Biochemist: The target comes from the retrovirus-related Pol polyprotein of transposon TNT 1-94, from rosids, and the design is a 72-residue minibinder.

Target: MKKKYQGTTRAKRQQLQLLRSEFETLRMKSGELVTDYFSQTMAIVNKMRIHDNKTEDVTIVEKILRSMTPKFNFVVCSIGKSNDIDELSIDELQSSLLIHEHKINKQGK

Starting design: DSDEDRKQLKVAQEILKRYSRRLSGDEKELIKKAFEKFKKAVKSGDENVNELLIDFVIALYRALRAARRRRQ

Modelled complex:
């Protein structure tokens, strides 16, 4: 039944490839707010999950860790001091980055 | 920044010590190599120090996730 829509299936595969490329390329920009970076990242992830419900949270956590600007590297190390690094969630990562962003912004410019 | 890097090195050492008991022999060796690269970068003032820190943390995160699955 579904073979007659193979052209549509090919278009969906192409769309998924574009989303994966966008995900791989997206990095936090200098001066970008943590909230804005996470919103962009999760928007791409949600779109990929519509096409392919296989993107694991661990993959997303690793991408976020590699995408942070260098001023957040201390937060990554500090998360490891908790006994929960093996249970680190996207929400916990965002919360930790927001707290550190606030501390950095408190120093002013 | 070398002072901040040295503080990060101390925390990374504590993390490695705390979690090493959960890791397989192969995982321990891989993570120790990543840690040693970071440590050398801190001591030499290498411009790659931040990238090497993230490499260490991600390697540890992956290994601890695998170890957590084994505990069940």
């Amino acid at each position: 039944m579904k073979k007659k829509y193979q052209g549509t299936t090919r278009a969906k595969r192409q769309q998924l490839q574009l989303l994966r490329s966008e995900f791989e390329t997206l990095r936090m920009k200098s001066g970008e707010l943590v909230t804005d970076y996470f919103s962009q990242t999760m928007a791409i992830v949600n779109k990929m999950r519509i096409h392919d419900n296989k993107t694991e949270d661990v993959t997303i956590v690793e991408k976020i860790l590699r995408s942070m600007t260098p001023k957040f590297n201390f937060v990554v190390c500090s998360i490891g001091k908790s006994n929960d690094i093996d249970e680190l969630s996207i929400d916990e990562l965002q919360s930790s980055l927001l707290i550190h962003e606030h501390k950095i912004n408190k120093q002013g410019k | 920044d070398s002072d901040e890097d040295r503080k990060q090195l101390k925390v990374a050492q504590e993390i490695l010590k705390r979690y090493s008991r959960r890791l397989s022999g192969d995982e321990k060796e891989l993570i120790k190599k990543a840690f040693e690269k970071f440590k050398k970068a801190v001591k030499s003032g290498d411009e790659n120090v931040n990238e090497l820190l993230i490499d260490f943390v991600i390697a540890l995160y992956r290994a601890l996730r695998a170890a957590r699955r084994r505990r069940q």

Where do they meet?

Structural biologist: The binder's first and third helices cover a site spanning target Val58 to Leu88. It mixes nonpolar residues, such as Val76, Cys77 and Ile85, with charged ones, including Asp86 and Glu87 in a loop. Every structure and binding outcome here is computed, not measured.

Biochemist: With the starting design as the reference, what do threonine in place of Leu53 and lysine in place of Ile58 do?

Structural biologist: They bring a large predicted loss. Leu53 rests against target Asn73 and Cys77, and Ile58 against target Glu62, Leu65 and Arg66. The mutant cannot be placed reliably; lost hydrophobic packing is a plausible cause.

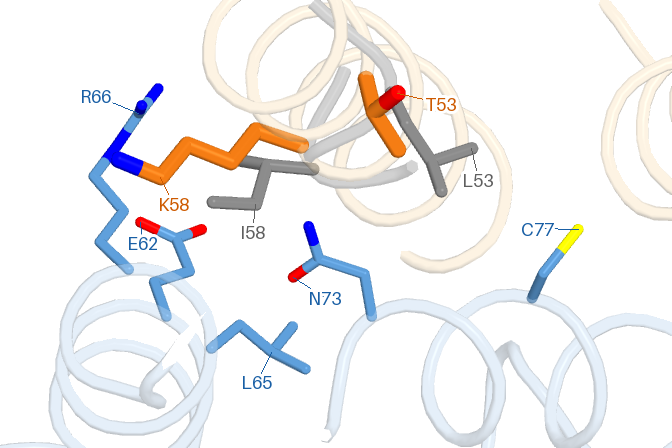
Threonine and lysine (orange) in place of Leu53 and Ile58 (gray), overlaid on the reference pose by target Leu65, Arg66 and Cys77 (blue). Dashes in these pictures mark polar contacts in a single prediction; only those that persist from model to model count as bonds in the text.

Biochemist: What about asparagine in place of both Ile58 and Arg65?

Structural biologist: Computed binding goes down sharply. The swaps remove Ile58's nonpolar bulk and an arginine that touches target Val58 and hydrogen-bonds to the target's Asp86 backbone. The new pose is uncertain, and neither swap can be singled out.

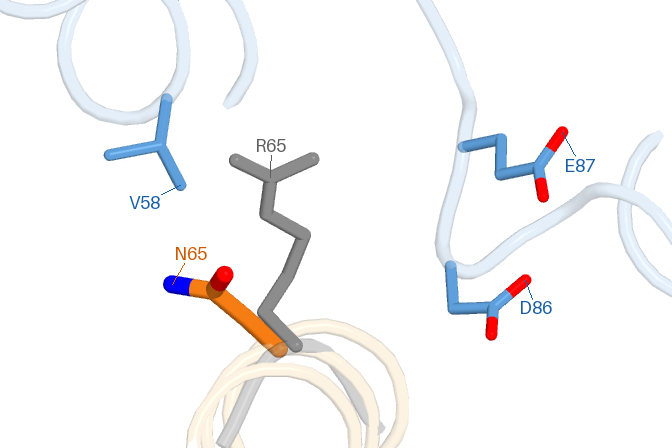
Asparagine in place of Arg65, overlaid on the reference pose by target Val58 and Asp86.

Biochemist: Tryptophan in place of Leu53, with alanine in place of Arg68?

Structural biologist: Predicted affinity is about unchanged. Tryptophan gives up target Cys77 but bonds to the target's Asn73 backbone, while alanine loses the salt bridge to target Glu87. A new bridge from binder Arg18 to target Asp84 may help compensate. Neither swap is kept.

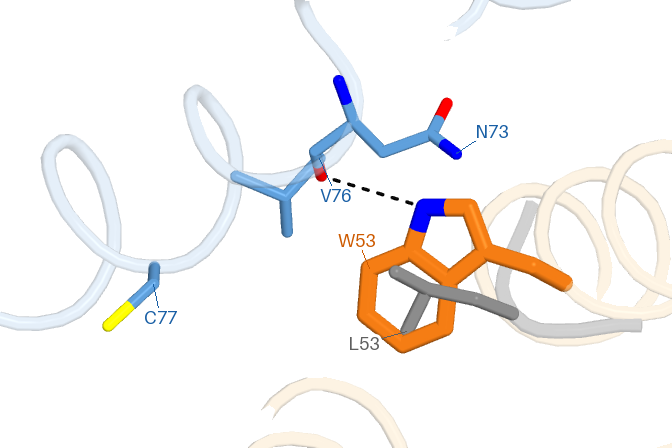
Tryptophan in place of Leu53, near target Asn73 and Cys77.

Biochemist: Aspartate in place of Glu4, and lysine in place of Tyr19?

Structural biologist: This mutant far outperforms the reference in silico and replaces it. Tyr19 leans on target Ile85, whereas lysine hydrogen-bonds to the backbone of target Lys81 and Ser82, where carbonyl oxygens suit its positive amine. Binder position 4 hardly engages the target either way, so lysine is the likelier contributor, though the swaps come together.

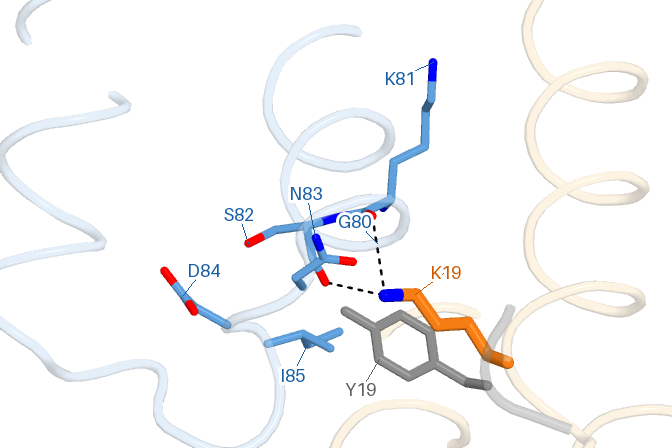
Lysine in place of Tyr19, near target Lys81, Ser82 and Ile85.

Biochemist: How does methionine in place of Arg65 fare?

Structural biologist: Predicted affinity decreases steeply. Both side chains touch target Val58 and Asp86, so those contacts don't explain it. Arginine's charge may matter beside the acidic loop.

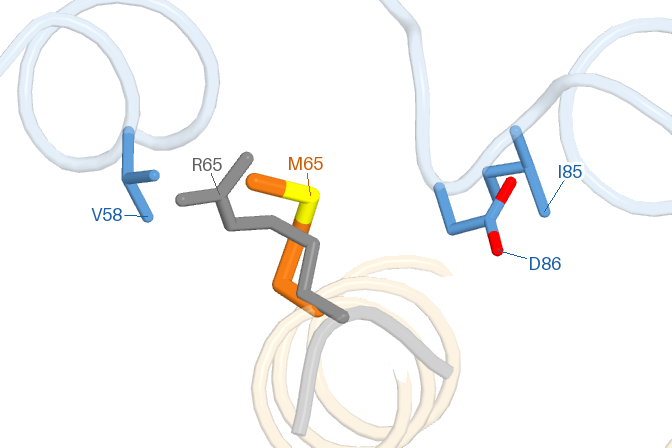
Methionine in place of Arg65, near target Val58 and Asp86.

Biochemist: And threonine in place of Val57?

Structural biologist: It underperforms in silico. Threonine has valine's shape and still meets target Val76, but its hydroxyl probably suits that nonpolar neighbor less well.

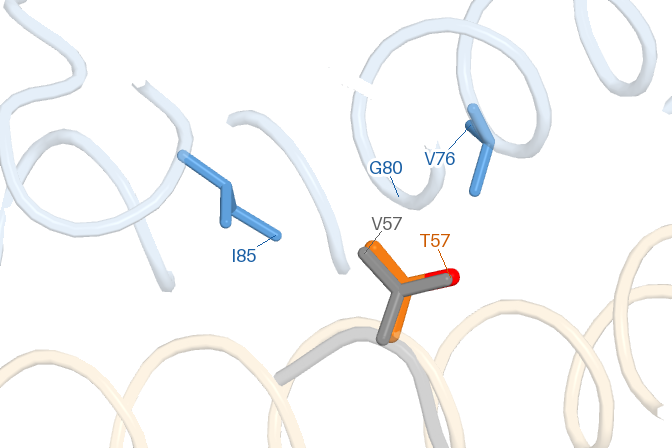
Threonine in place of Val57, near target Val76, Gly80 and Ile85.

Biochemist: Glutamine in place of Asn50, plus tyrosine in place of Arg65?

Structural biologist: That gives a large predicted loss. Glutamine trades a hydrogen bond with target Asn73 for one with the target's Met68 backbone. Tyrosine keeps target Val58 but lets go of Asp86. This mutant alone cannot separate their effects.

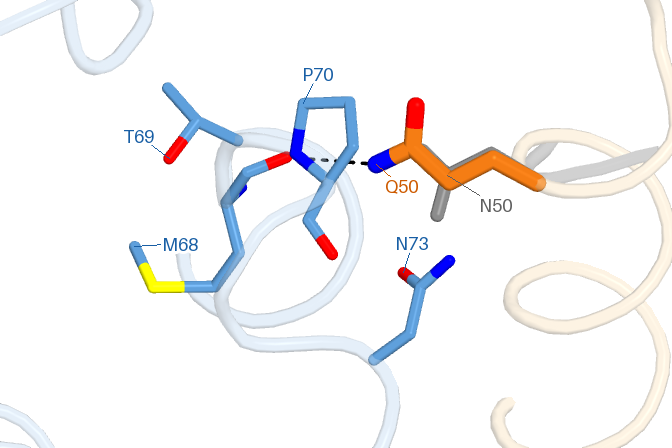
Glutamine in place of Asn50, near target Met68 and Asn73.

Biochemist: What happens with glutamate in place of Lys19?

Structural biologist: Computed binding goes far down. The backbone bonds to target Lys81 and Ser82 vanish, and glutamate finds no lasting partner. That fits a need for a hydrogen-bond donor, which a carboxylate cannot supply.

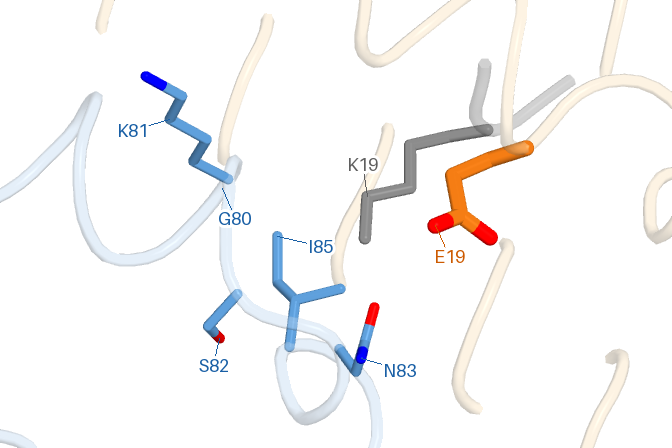
Glutamate in place of Lys19, near target Lys81 and Ser82.

Biochemist: Leucine in place of Arg65, with glutamine in place of Arg68?

Structural biologist: The mutant underperforms badly in silico. Leucine retains target Val58 but not Asp86, and glutamine touches target Asp86 but loses the Glu87 salt bridge. Removing two positive charges beside these acids is the likely cost.

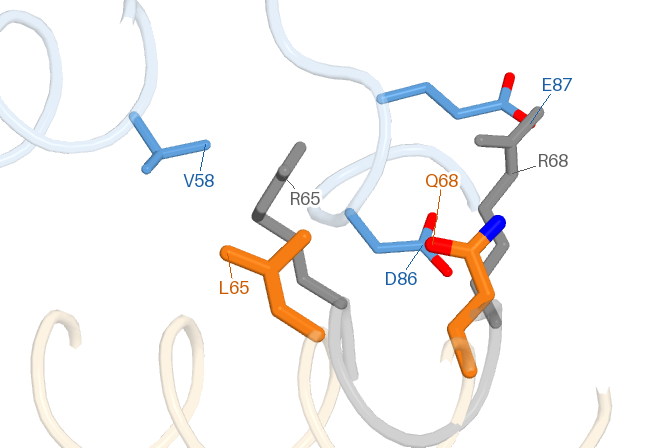
Leucine and glutamine in place of Arg65 and Arg68, near target Val58, Asp86 and Glu87.

Biochemist: And glutamine in place of Asn50 by itself?

Structural biologist: Computed binding holds about level, and the reference stays. The hydrogen bond again moves from target Asn73 to Met68, apparently an even trade. That points to binder Tyr65 as the trouble in the earlier pair.

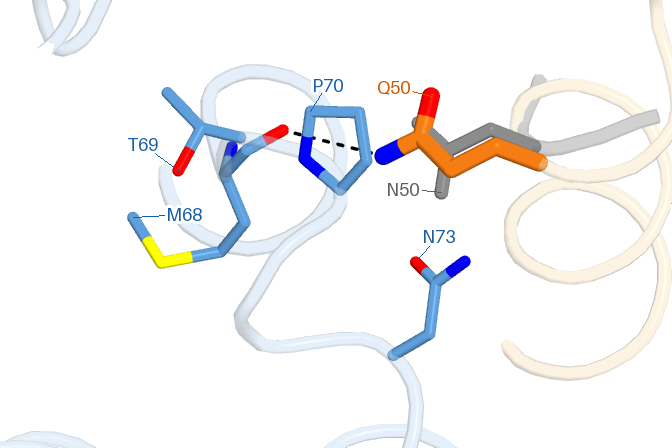
Glutamine in place of Asn50, near target Met68, Pro70 and Asn73.

Biochemist: Methionine in place of Val11?

Structural biologist: There is no clear predicted change, so valine stays. The longer side chain meets target Phe74 and Cys77 instead of Lys81, which now pairs with binder Glu14. The contacts seem to rearrange without net benefit.

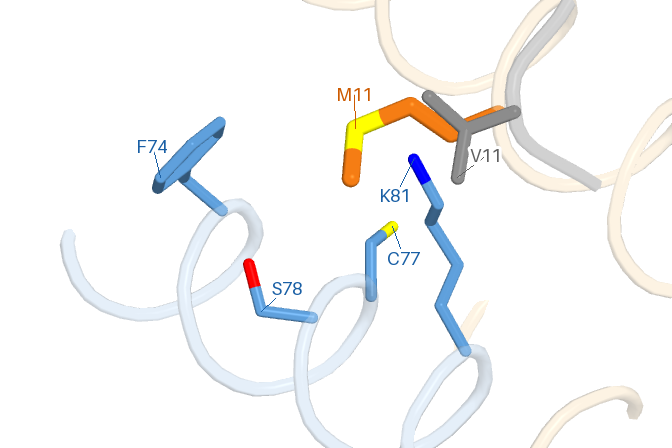
Methionine in place of Val11, near target Phe74, Cys77 and Lys81.

Biochemist: What about methionine in place of Ile15?

Structural biologist: Predicted affinity decreases greatly. Both residues lie against target Gly80 and Lys81, but binder Leu60 loses touch with target Gly80 and Ile85. Branched isoleucine may support neighboring packing in a way flexible methionine cannot.

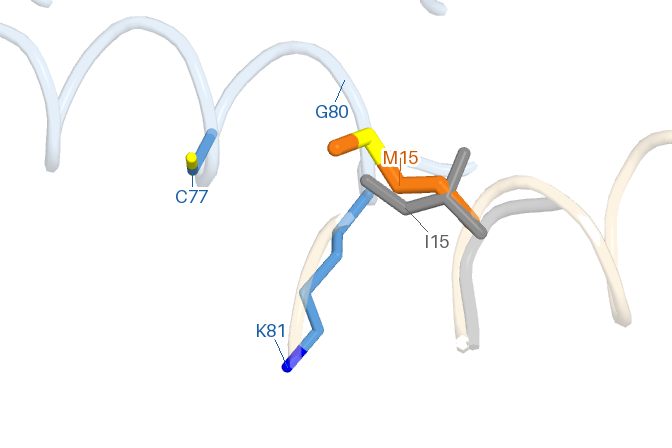
Methionine in place of Ile15, near target Gly80 and Lys81.

Biochemist: And methionine in place of Arg68?

Structural biologist: It is a predicted loss. Methionine still touches target Asp86 and Glu87, but the Glu87 salt bridge goes, as does binder Arg71's bridge to target Asp86. Charge probably helps here, although alanine is tolerated alongside binder Trp53 in the starting design.

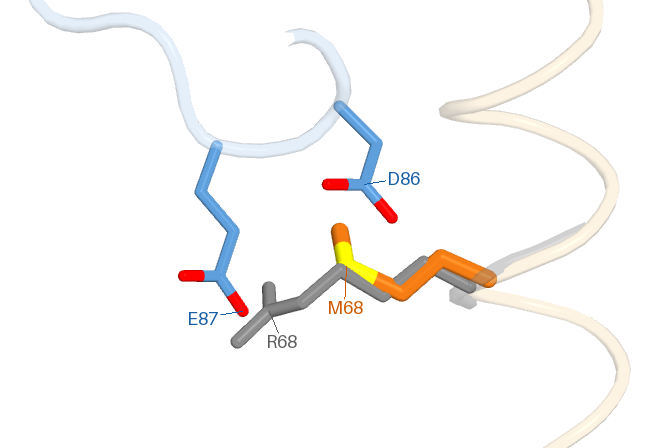
Methionine in place of Arg68, near target Asp86 and Glu87.

Biochemist: Histidine in place of Asn50?

Structural biologist: Computed binding goes up, making this the reference. Histidine keeps asparagine's contact with target Pro70 and hydrogen bond to Asn73, while also touching target Thr69 and bonding to the Met68 backbone. Asparagine and glutamine each make only one of those bonds; a ring with two nitrogens may allow both.

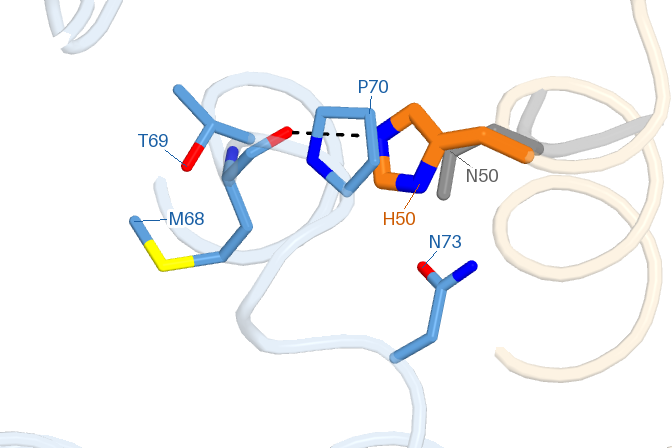
Histidine in place of Asn50, near target Met68, Thr69, Pro70 and Asn73.

Biochemist: Leucine in place of Gln8, with methionine in place of Leu64?

Structural biologist: The pair yields a predicted gain, and both join the reference. Leucine offers a more hydrophobic surface to the same target residues, Asn73, Phe74 and Cys77. Methionine settles against target Ile85 and Asp86, which Leu64 only grazes. Either or both could be responsible.

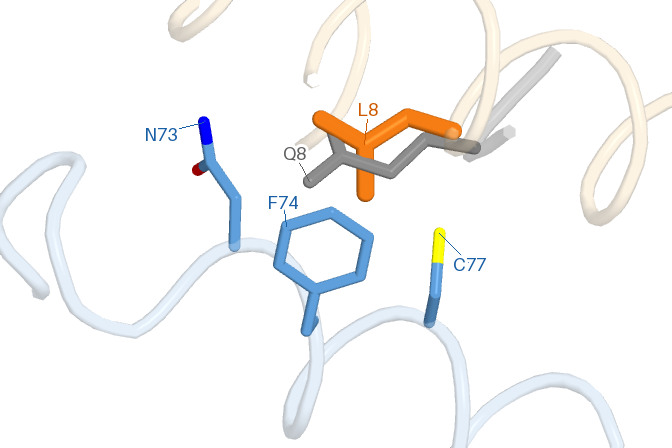
Leucine in place of Gln8, near target Asn73, Phe74 and Cys77.

Biochemist: Arginine in place of Lys7?

Structural biologist: It performs much like the reference in silico and is not kept. Both long, positive side chains rest on target Phe74, apparently interchangeably.

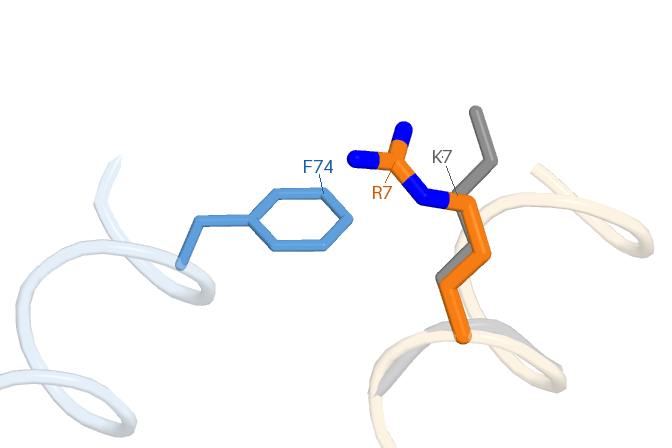
Arginine in place of Lys7, near target Phe74.

Biochemist: Lysine in place of Leu8, with glycine in place of Leu60?

Structural biologist: The predicted loss is large. Lysine keeps target Asn73 but loses Phe74 and Cys77, and glycine has no side chain to reach target Gly80. Glycine may also loosen the helix, but the swaps' effects cannot be separated.

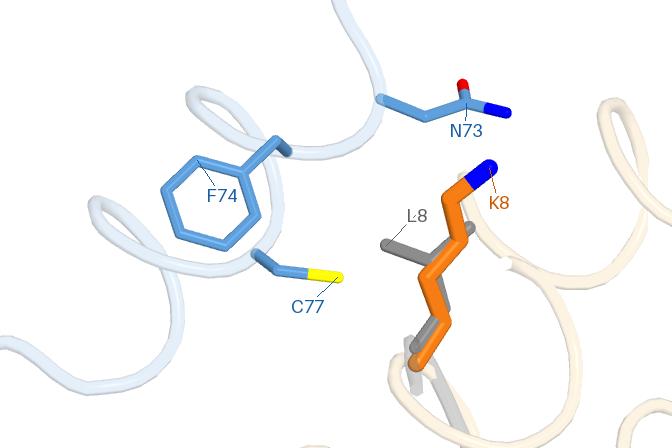
Lysine in place of Leu8, near target Asn73, Phe74 and Cys77.

Biochemist: Which design comes out best overall?

Structural biologist: The one carrying Asp4, Leu8, Lys19, His50 and Met64, which far outperforms the start in silico.

Its sequence: DSDDDRKLLKVAQEILKRKSRRLSGDEKELIKKAFEKFKKAVKSGDENVHELLIDFVIALYRAMRAARRRRQ

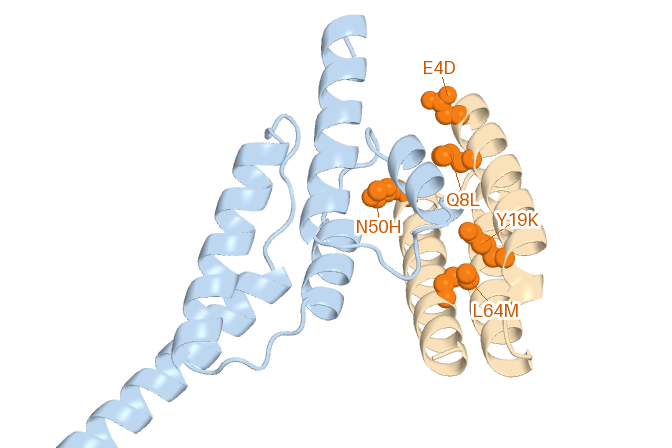
The final complex, with the target pale blue, the binder pale orange and side chains that differ from the start as orange spheres.

Biochemist: So what does this target want from a binder?

Structural biologist: The predictions favor a hydrophobic center: binder Ile15 against target Gly80, Val57 against target Val76, and Ile58 against target Leu65. Binder Leu53, Leu60 and the unvaried Tyr61 add packing, and Leu8 and Met64 are favored as a pair.

Around that center, they favor lysine at binder position 19 to donate hydrogen bonds to the target backbone, histidine at 50 to link target Met68 and Asn73, and arginines at binder positions 65 and 68 beside the acidic loop.

On the binder, they argue against uncharged replacements for Arg65, an acid at 19, threonine at 57, and methionine at 15 or 68. Paired swaps also suggest avoiding polar residues at 58, and lysine at 8 combined with glycine at 60.